# Nanobody substitutions against an Hpt domain-containing protein from Marivita sp.

The target, an Hpt domain-containing protein from Marivita sp. (possibly one domain of it): MAVAAPEYIDPSSLAELRAVLDAEVLLGLMSKFIQDTETGLDTVEQGTSSDMEMAEILHKIAGSAAALGVVRFRQELIAAENALRNGQNTQANELIEGLRSTWNETKNRLNAAL

The starting nanobody, numbered sequentially along the chain as shown: QVQLQESGGGLVQAGGSLRLSCAASGTISNIILMGWYRQAPGKERELVASIFAEIDLLYADSVKGRFTISRDNAKNTVYLQMNSLKPEDTAVYYCAVIRWSSENPGEAYTYWGQGTQVTVSS

A model of the two together, with the target as the first chain:
């Protein structure tokens, strides 16, 4: 890590993915990740899910983010997931409120990398 | 590293079904993709079905609705249920795992099974 704040996307990870995956496959995985993340965040933001249901949603998105070299958003997802699982309701709400802004910038960078 | 053992291929009539299995052993953390590719004679190898994280399932358009990929995490085994088989599904099917290396950060490795022949007759 060469920077003080985490990057949105690790550029060396993305380069390696291009080397090991066909372009069509990588495009499909990135598109699916974007679609599923949008759906998951919409569900969490509705406020009708239990803490554990929300934690599972964030957990799955974080796993996909890790596989794609998505760094900052993944770190925020993990923090929100942990706060939910630990019953830290105020902290969890604050962390969840921040997810969409980080996600929007992440999505823009993923789309630009396509 | 990763060892992949495939089974379940064979000869089947059009409209029939087969179930492929792929048992993975060795270092199976940091998975990018687990799944199935196929290569028909004279064609390039193509992704058929894959698991990308637990909630991300990706299928080739030609198999959507007919093939289902699944995973048994306890056995580290990936299955491909192939229904309504067509002659154009005839190919060698390969199990694949792509993972990030724990030992060499930033590097990814692809591991392949030996392949199993699926032949769909008219």
């Amino acid at each position: 890590m060469a920077v003080a704040a985490p990057e949105y996307i690790d550029p060396s990870s993305l380069a390696e993915l291009r080397a090991v995956l066909d372009a069509e496959v990588l495009l499909g995985l990135m598109s699916k990740f974007i679609q599923d993340t949008e759906t998951g965040l919409d569900t969490v933001e509705q406020g009708t899910s239990s803490d554990m249901e929300m934690a599972e949603i964030l957990h799955k998105i974080a796993g996909s983010a890790a596989a794609l070299g998505v760094v900052r958003f993944r770190q925020e997802l993990i923090a929100a997931e942990n706060a939910l699982r630990n019953g830290q309701n105020t902290q969890a709400n604050e962390l969840i409120e921040g997810l969409r802004s980080t996600w929007n910038e992440t999505k823009n960078r993923l789309n630009a990398a396509l | 590293q990763v060892q992949l053992q495939e089974s379940g291929g064979g000869l089947v009539q059009a409209g029939g079904s087969l179930r492929l299995s792929c048992a993975a052993s060795g270092t199976i953390s940091n998975i990018i993709l687990m799944g199935w590719y196929r290569q028909a004679p004279g064609k390039e190898r193509e992704l058929v079905a894959s698991i990308f994280a637990e909630i991300d399932l990706l299928y080739a358009d030609s198999v959507k609705g007919r093939f289902t990929i699944s995973r048994d995490n306890a056995k580290n085994t990936v299955y491909l249920q192939m229904n309504s088989l067509k002659p154009e599904d005839t190919a060698v099917y390969y199990c694949a795992v792509i993972r990030w290396s724990s030992e060499n950060p930033g590097e990814a490795y692809t591991y392949w099974g030996q392949g199993t022949q699926v032949t769909v007759s008219s």

Every structure, contact and change in binding described here was calculated by computer, and none was measured in the lab.

## CDR1 and CDR3 beside Ser13 to Leu17

The Ile31Leu + Trp100Leu mutant was expected to show much weaker binding than the running best, which at this point was the starting nanobody. The starting design stayed in place. Its Trp100, in CDR3, lay against the target's Ser13, Glu16, Leu17 and Ala67, and its side chain hydrogen-bonded to the backbone of Ala67. Ile31, in CDR1, only came near Ala67. With both leucines in, the model could not settle on a reliable placement. Leucine is smaller than tryptophan and cannot hydrogen-bond through its side chain, which probably hurt, though the two substitutions were not separated.

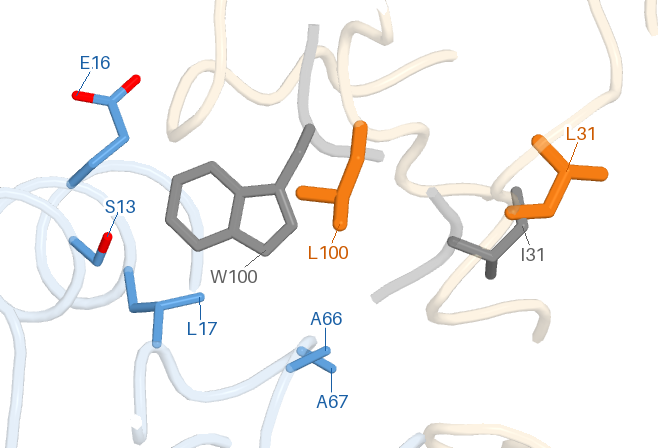
Ile31Leu + Trp100Leu laid onto the earlier design's pose, with the old side chains in gray, the new ones in orange and the target's Ser13, Glu16, Leu17, Ala66 and Ala67 in blue. In every panel, a dashed line is a polar contact in that particular model; the description keeps to bonds found in a majority of the models.

## Asp56 in CDR2 and Gly106 in CDR3

Computed Asp56Thr vs. the running best; the predicted outcome was about flat for binding, so the starting design was kept. Asp56, in CDR2, touched the target's Lys32 and hydrogen-bonded to Ser64, but it also sat close to Asp36, which carries the same negative charge. Thr56 kept the contact with Lys32 and lost the rest. One reading is that losing the hydrogen bond and losing the repulsion roughly cancelled.

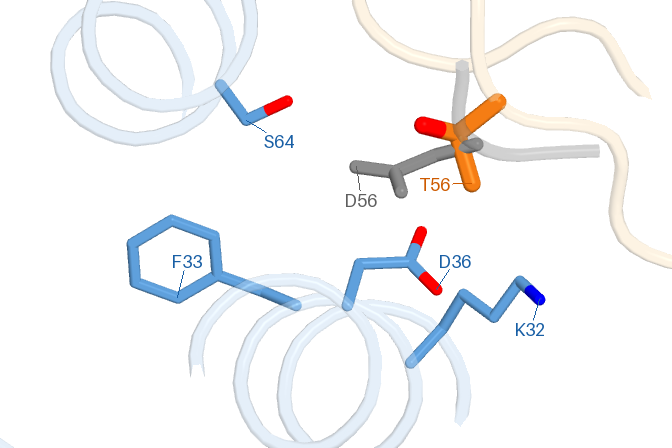
Asp56Thr, with the target's Lys32, Phe33, Asp36 and Ser64.

Evaluated Gly106Thr. This binder was predicted to bind about as strongly as the running best, and the starting design was not replaced. Gly106, in CDR3, had only a marginal contact with the target's Glu16. The larger Thr106 reached Ser12 instead. That new contact apparently added little.

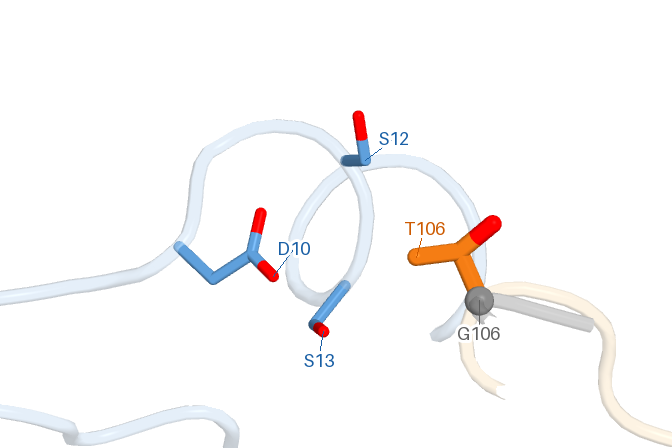
Gly106Thr, with the target's Asp10, Ser12 and Ser13.

## Leu58 in CDR2

If you made Ile31Ala + Leu58Lys in this binder, predicted binding went down by a large margin. The starting design remained the running best. Leu58, in CDR2, rested against the target's Gly28 and Leu29, while Ile31 was only loosely placed near Ala67. The mutant gave no dependable complex to read contacts from. A charged lysine facing Leu29 is a likely cause, but the loss of bulk at position 31 could have contributed.

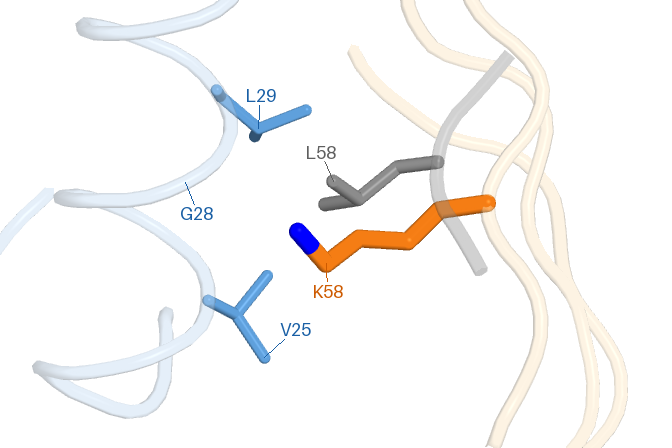
Leu58Lys, from the Ile31Ala + Leu58Lys mutant, with the target's Val25, Gly28 and Leu29.

The Leu33Lys + Leu58Tyr mutant was expected to show much weaker binding than the running best, still the starting design. Leu33, in CDR1, hovered near the target's Leu21, Val25 and Leu29, and Leu58 covered Gly28 and Leu29. Again the predicted complex was too uncertain to interpret. Lysine put a charge next to three nonpolar residues, and tyrosine was bulkier and more polar than the leucine it replaced. Either could explain the drop.

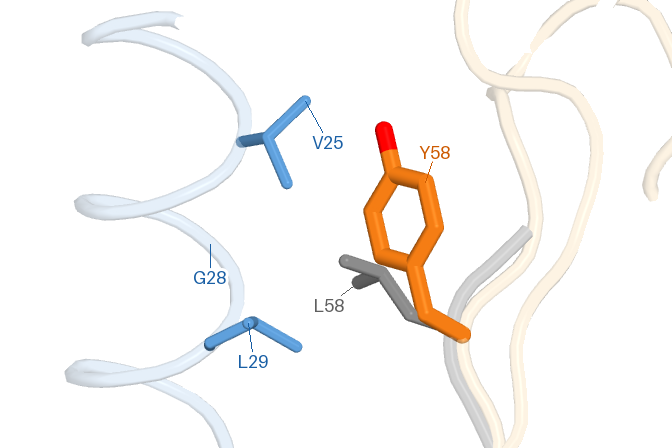
Leu58Tyr, from the Leu33Lys + Leu58Tyr mutant, laid onto the earlier design's pose with the target's Val25, Gly28 and Leu29.

Computed Leu58Tyr + Trp100Asn vs. the running best; the predicted outcome was strongly negative for binding, and the starting design carried on. The substitutions replaced Leu58 at the target's Gly28 and Leu29, and Trp100 at Ser13, Glu16, Leu17 and Ala67. No trustworthy arrangement of the two proteins came out. Asparagine is polar but much smaller than tryptophan, so it probably could not fill the same space. The share owed to Leu58Tyr is unknown.

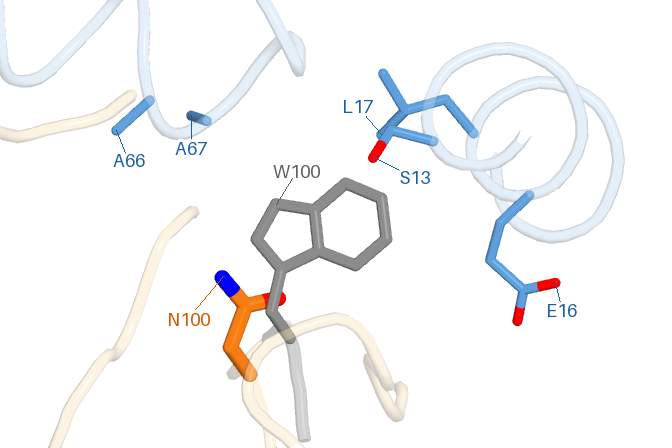
Trp100Asn, from the Leu58Tyr + Trp100Asn mutant, laid onto the earlier design's pose with the target's Ser13, Glu16, Leu17, Ala66 and Ala67.

## Position 100 and its neighbours in CDR2 and CDR3

Evaluated Glu54Gly + Trp100Arg. This binder was predicted to bind about as strongly as the running best, so the starting design was kept. Position 54, in CDR2, had no steady contact with the target before or after. Arg100 replaced tryptophan's broad contact with a salt bridge to the target's Glu16 and side-chain hydrogen bonds to the backbone of Ser13 and Ala67. The backbone of Gly106 also gained a hydrogen bond to Glu16. Against that, Ile32 lost Leu17, Phe52 lost Ser64 and Asp56 lost Lys32. The gains and losses may have offset each other.

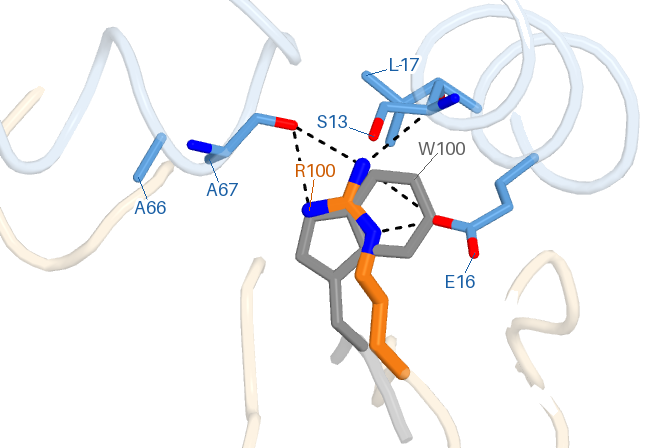
Trp100Arg, from the Glu54Gly + Trp100Arg mutant, with the target's Ser13, Glu16, Leu17, Ala66 and Ala67.

If you made Ala108Leu in this binder, predicted binding went down sharply, and the starting design stayed the running best. Ala108, in CDR3, sat against the target's Glu16 and Val20, with a hydrogen bond from its own backbone to Glu16. With leucine there, the model lost confidence in how the chains fit together. This was a single substitution, so the drop belongs to it, and the likeliest reason is that the bigger side chain did not fit.

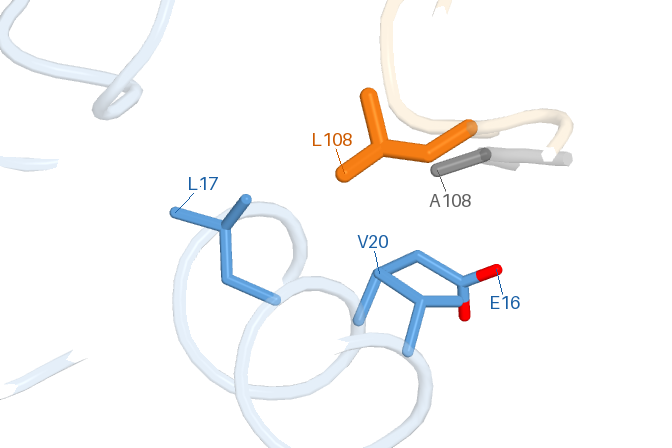
Ala108Leu laid onto the earlier design's pose, with the target's Glu16, Leu17 and Val20.

The Phe52Leu + Trp100Arg mutant was expected to show much stronger binding than the running best. It replaced the starting design and became the new running best. Phe52, in CDR2, had touched the target's Leu29, Ser64, Ala67 and Leu68; the smaller Leu52 kept only Ala67 and Leu68. Arg100 again formed its salt bridge with Glu16 and its hydrogen bonds to the backbone of Ser13 and Ala67. Nearby, Ile32 gained Ala67, Leu33 gained Leu29 and Ile55 gained Ile61, while Asp56 lost Lys32 and the backbone of Ala108 lost its hydrogen bond to Glu16. The smaller leucine may have let its neighbours settle closer. Arg100 had been about neutral alongside Glu54Gly, but no mutant tested Phe52Leu alone, so the gain belongs to the pair.

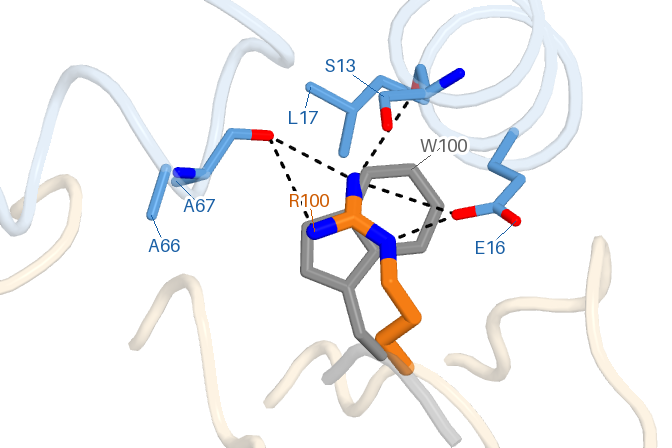
Trp100Arg, from the Phe52Leu + Trp100Arg mutant, with the target's Ser13, Glu16, Leu17, Ala66 and Ala67.

## CDR1 and CDR2 around Leu29 and Lys60

Computed Ile32Leu + Ile55Val vs. the running best; the predicted outcome was strongly negative for binding, and the Leu52, Arg100 design was kept. Ile32, in CDR1, had touched the target's Leu17 and Ala67, and leucine kept only Ala67. Ile55, in CDR2, had touched Lys60 and Ile61, and the shorter valine kept only Lys60. Arg100 also lost its hydrogen bond to the backbone of Ser13. Leu52 regained Leu29, and the backbone of Glu107 picked up a hydrogen bond to Glu16, evidently without making up the difference. Valine's smaller size plausibly explains the lost contact with Ile61, but the overall drop cannot be divided between the two substitutions.

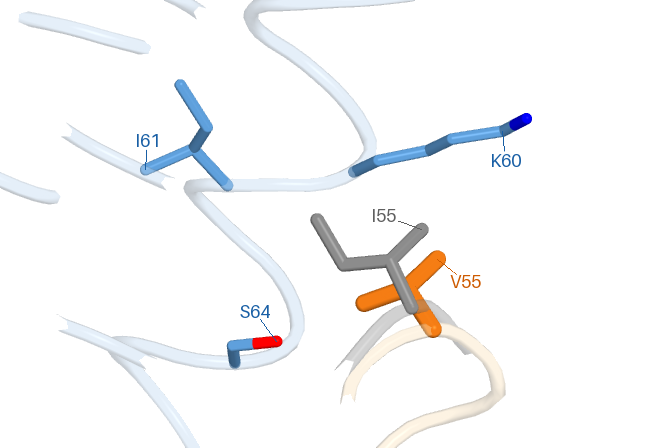
Ile55Val, from the Ile32Leu + Ile55Val mutant, with the target's Lys60, Ile61 and Ser64.

Evaluated Ser50Ala. This binder was predicted to bind more strongly than the running best, so alanine was carried forward alongside Leu52 and Arg100. Ser50, in CDR2, had only a fleeting contact with the target's Leu29, and Ala50 had no steady contact at all. The contacts therefore do not explain the gain. Removing a polar group near a nonpolar leucine may have helped, but that is a guess.

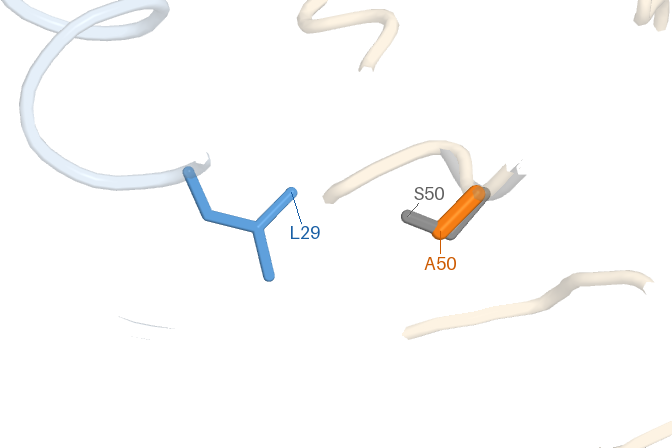
Ser50Ala, with the target's Leu29.

## CDR3 beside Glu16

If you made Glu107Lys in this binder, predicted binding stayed about where it was, and the running best did not change. Glu107, in CDR3, lay at the margin of contact with the target's Glu16, and so did Lys107. Swapping a like charge for an opposite one might have been expected to help. Probably the contact was too slight for the charge to matter much.

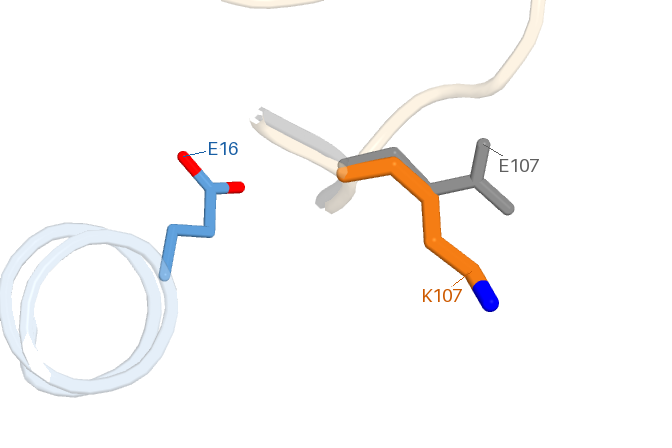
Glu107Lys, with the target's Glu16.

The Leu33Met + Arg100Leu mutant was expected to show much weaker binding than the running best, which was kept. Leu100 could make neither the salt bridge to the target's Glu16 nor the hydrogen bonds to the backbone of Ser13 and Ala67, and it rested on Ala66 instead. Met33 lost the steady contact that Leu33 had with Leu29. The whole binder moved: Leu47 left Val25, Leu52 exchanged Leu68 for Leu29, and Ala53 left Ser64, while Tyr37 gained contact with Val20 and a hydrogen bond to its backbone. Losing arginine's charge is a likely cause, though this mutant alone cannot separate it from Leu33Met.

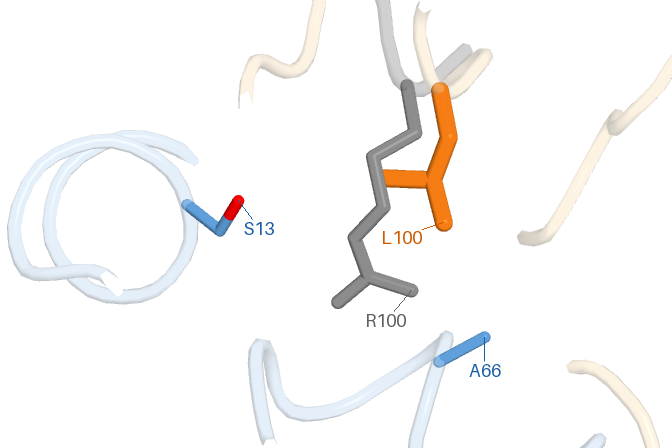
Arg100Leu, from the Leu33Met + Arg100Leu mutant, with the old binder laid onto the new pose and the target's Ser13 and Ala66.

## CDR2 around Ser64 and Ala67, with its neighbours in CDR1 and CDR3

Computed Leu52Met + Asp56Leu vs. the running best; the predicted outcome was negative for binding, and the running best stayed. The new side chains touched more of the target than the old ones. Met52 added Leu17 and Leu29 to Ala67 and Leu68, and Leu56 touched Leu29, Lys32, Phe33 and Ser64. Meanwhile Asp56's hydrogen bond to Ser64 went, Ile32 lost Ala67, Leu33 lost Leu29 and Ala53 lost Ser64. The neighbours' losses may have outweighed the new contacts, but the contacts alone do not settle it.

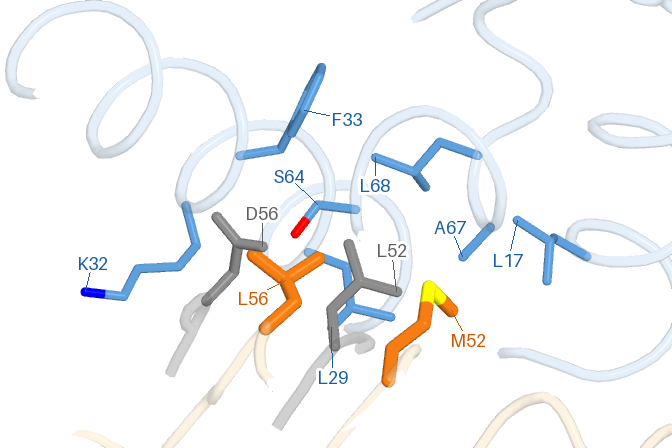
Leu52Met + Asp56Leu, with the target's Leu17, Leu29, Lys32, Phe33, Ser64, Ala67 and Leu68.

Evaluated Ala53Ser. This binder was predicted to bind more weakly than the running best, which kept its alanine. Position 53, in CDR2, rested against the target's Ser64 both before and after, so the listed contacts do not account for the drop. Serine is slightly larger and more polar than alanine, and it gained no hydrogen bond here. That may be enough to make it the poorer choice.

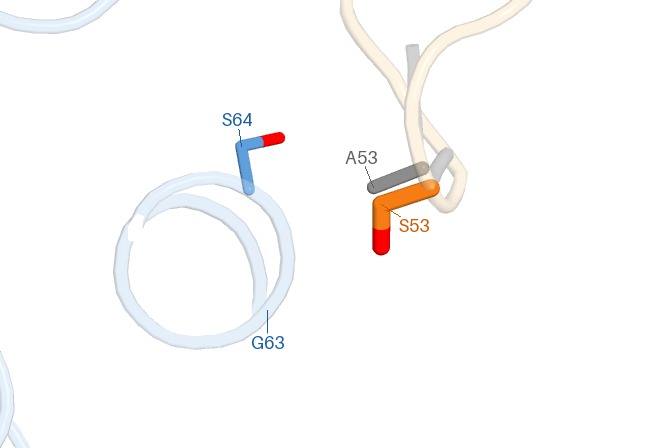
Ala53Ser, with the target's Gly63 and Ser64.

If you made Leu33Met + Glu107Arg in this binder, predicted binding stayed about level, and the running best was unchanged. Met33 kept contact with the target's Leu29 and added Leu21. Arg107 remained at the margin of Glu16, much as Glu107 had. Methionine is also nonpolar and of similar size to leucine, which probably explains why the swap was tolerated here.

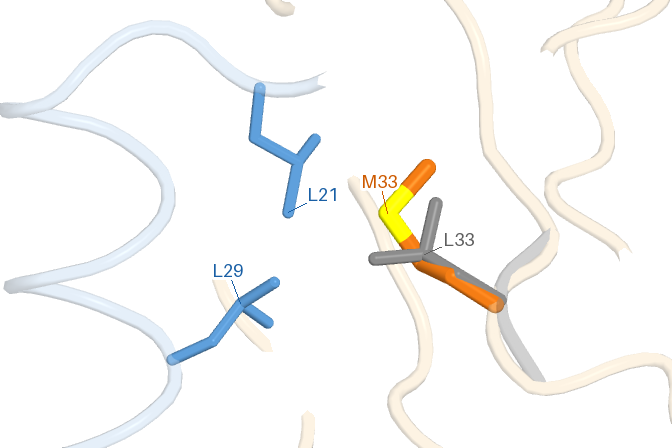
Leu33Met, from the Leu33Met + Glu107Arg mutant, with the target's Leu21 and Leu29.

The Ala53Leu + Leu57Phe mutant was expected to show much weaker binding than the running best, which held its place. Ala53 had sat against the target's Ser64; Leu53 reached Leu17 and Ala67 instead. Leu57, also in CDR2, had been near Lys32 and Asp36 without much contact, and Phe57 made none that lasted. The binder settled differently on the target, and Leu33 lost Leu29 while Leu47 lost Val25. The added bulk at position 53 probably forced the move, but Leu57Phe was never tested apart from it.

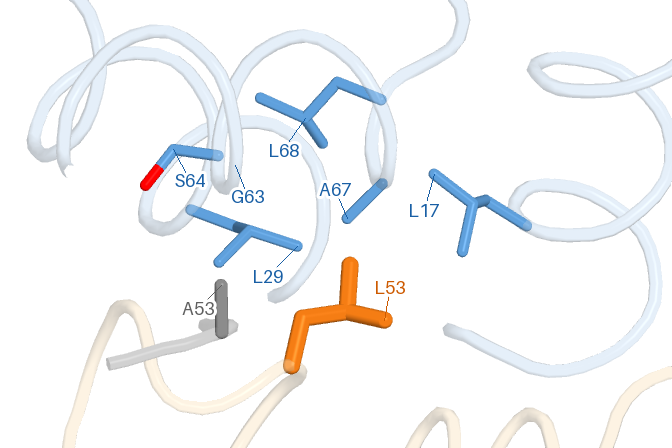
Ala53Leu, from the Ala53Leu + Leu57Phe mutant, with the target's Leu17, Leu29, Gly63, Ser64, Ala67 and Leu68.

## The final design

The overall best was the starting nanobody with Ser50Ala, Phe52Leu and Trp100Arg, and its predicted binding was much stronger than the start's: QVQLQESGGGLVQAGGSLRLSCAASGTISNIILMGWYRQAPGKERELVAAILAEIDLLYADSVKGRFTISRDNAKNTVYLQMNSLKPEDTAVYYCAVIRRSSENPGEAYTYWGQGTQVTVSS

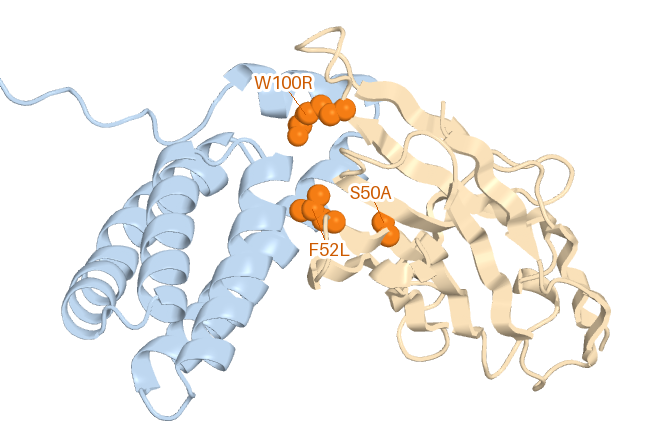
The whole final complex, with the target in pale blue, the binder in pale orange and the side chains that differ from the start as orange spheres.

## What this target wants from a binder

The predictions favor a mostly nonpolar CDR1 and CDR2 surface with one well-placed positive charge in CDR3. At position 100, arginine can pair with the target's Glu16 and hydrogen-bond to the backbone of Ser13 and Ala67. Leucine and asparagine there came with large predicted losses, though always beside a second substitution. Arginine's own benefit is also unproven, since its large gain came together with Phe52Leu.

In CDR2, the predictions favor leucine at 58, facing Gly28 and Leu29; lysine and tyrosine both went with large losses, again in pairs. Leucine at 52 suits Ala67 and Leu68 in the company of Arg100. Position 53 should stay small and nonpolar: serine alone was predicted to be worse, and leucine, in a pair, much worse. Alanine at 50 was favored on its own, for reasons the contacts do not show.

Ile32 and Ile55 are best left alone, since even conservative changes to the two together were costly. Leu33 should stay nonpolar; methionine was tolerated in one pairing. Ala108 should stay small, as leucine alone was predicted to do great harm. Leu47 and Ile98 touch Val25 and the Val20 and Leu21 pair respectively, but they were never varied.

Other positions look more forgiving. Threonine was about neutral at 56 and at 106 in the starting design, and a positive charge at 107 made little difference. What to avoid, on these predictions, is charge against the nonpolar patch around Leu29, extra bulk at 53 or 108, and the assumption that more contacts mean stronger binding.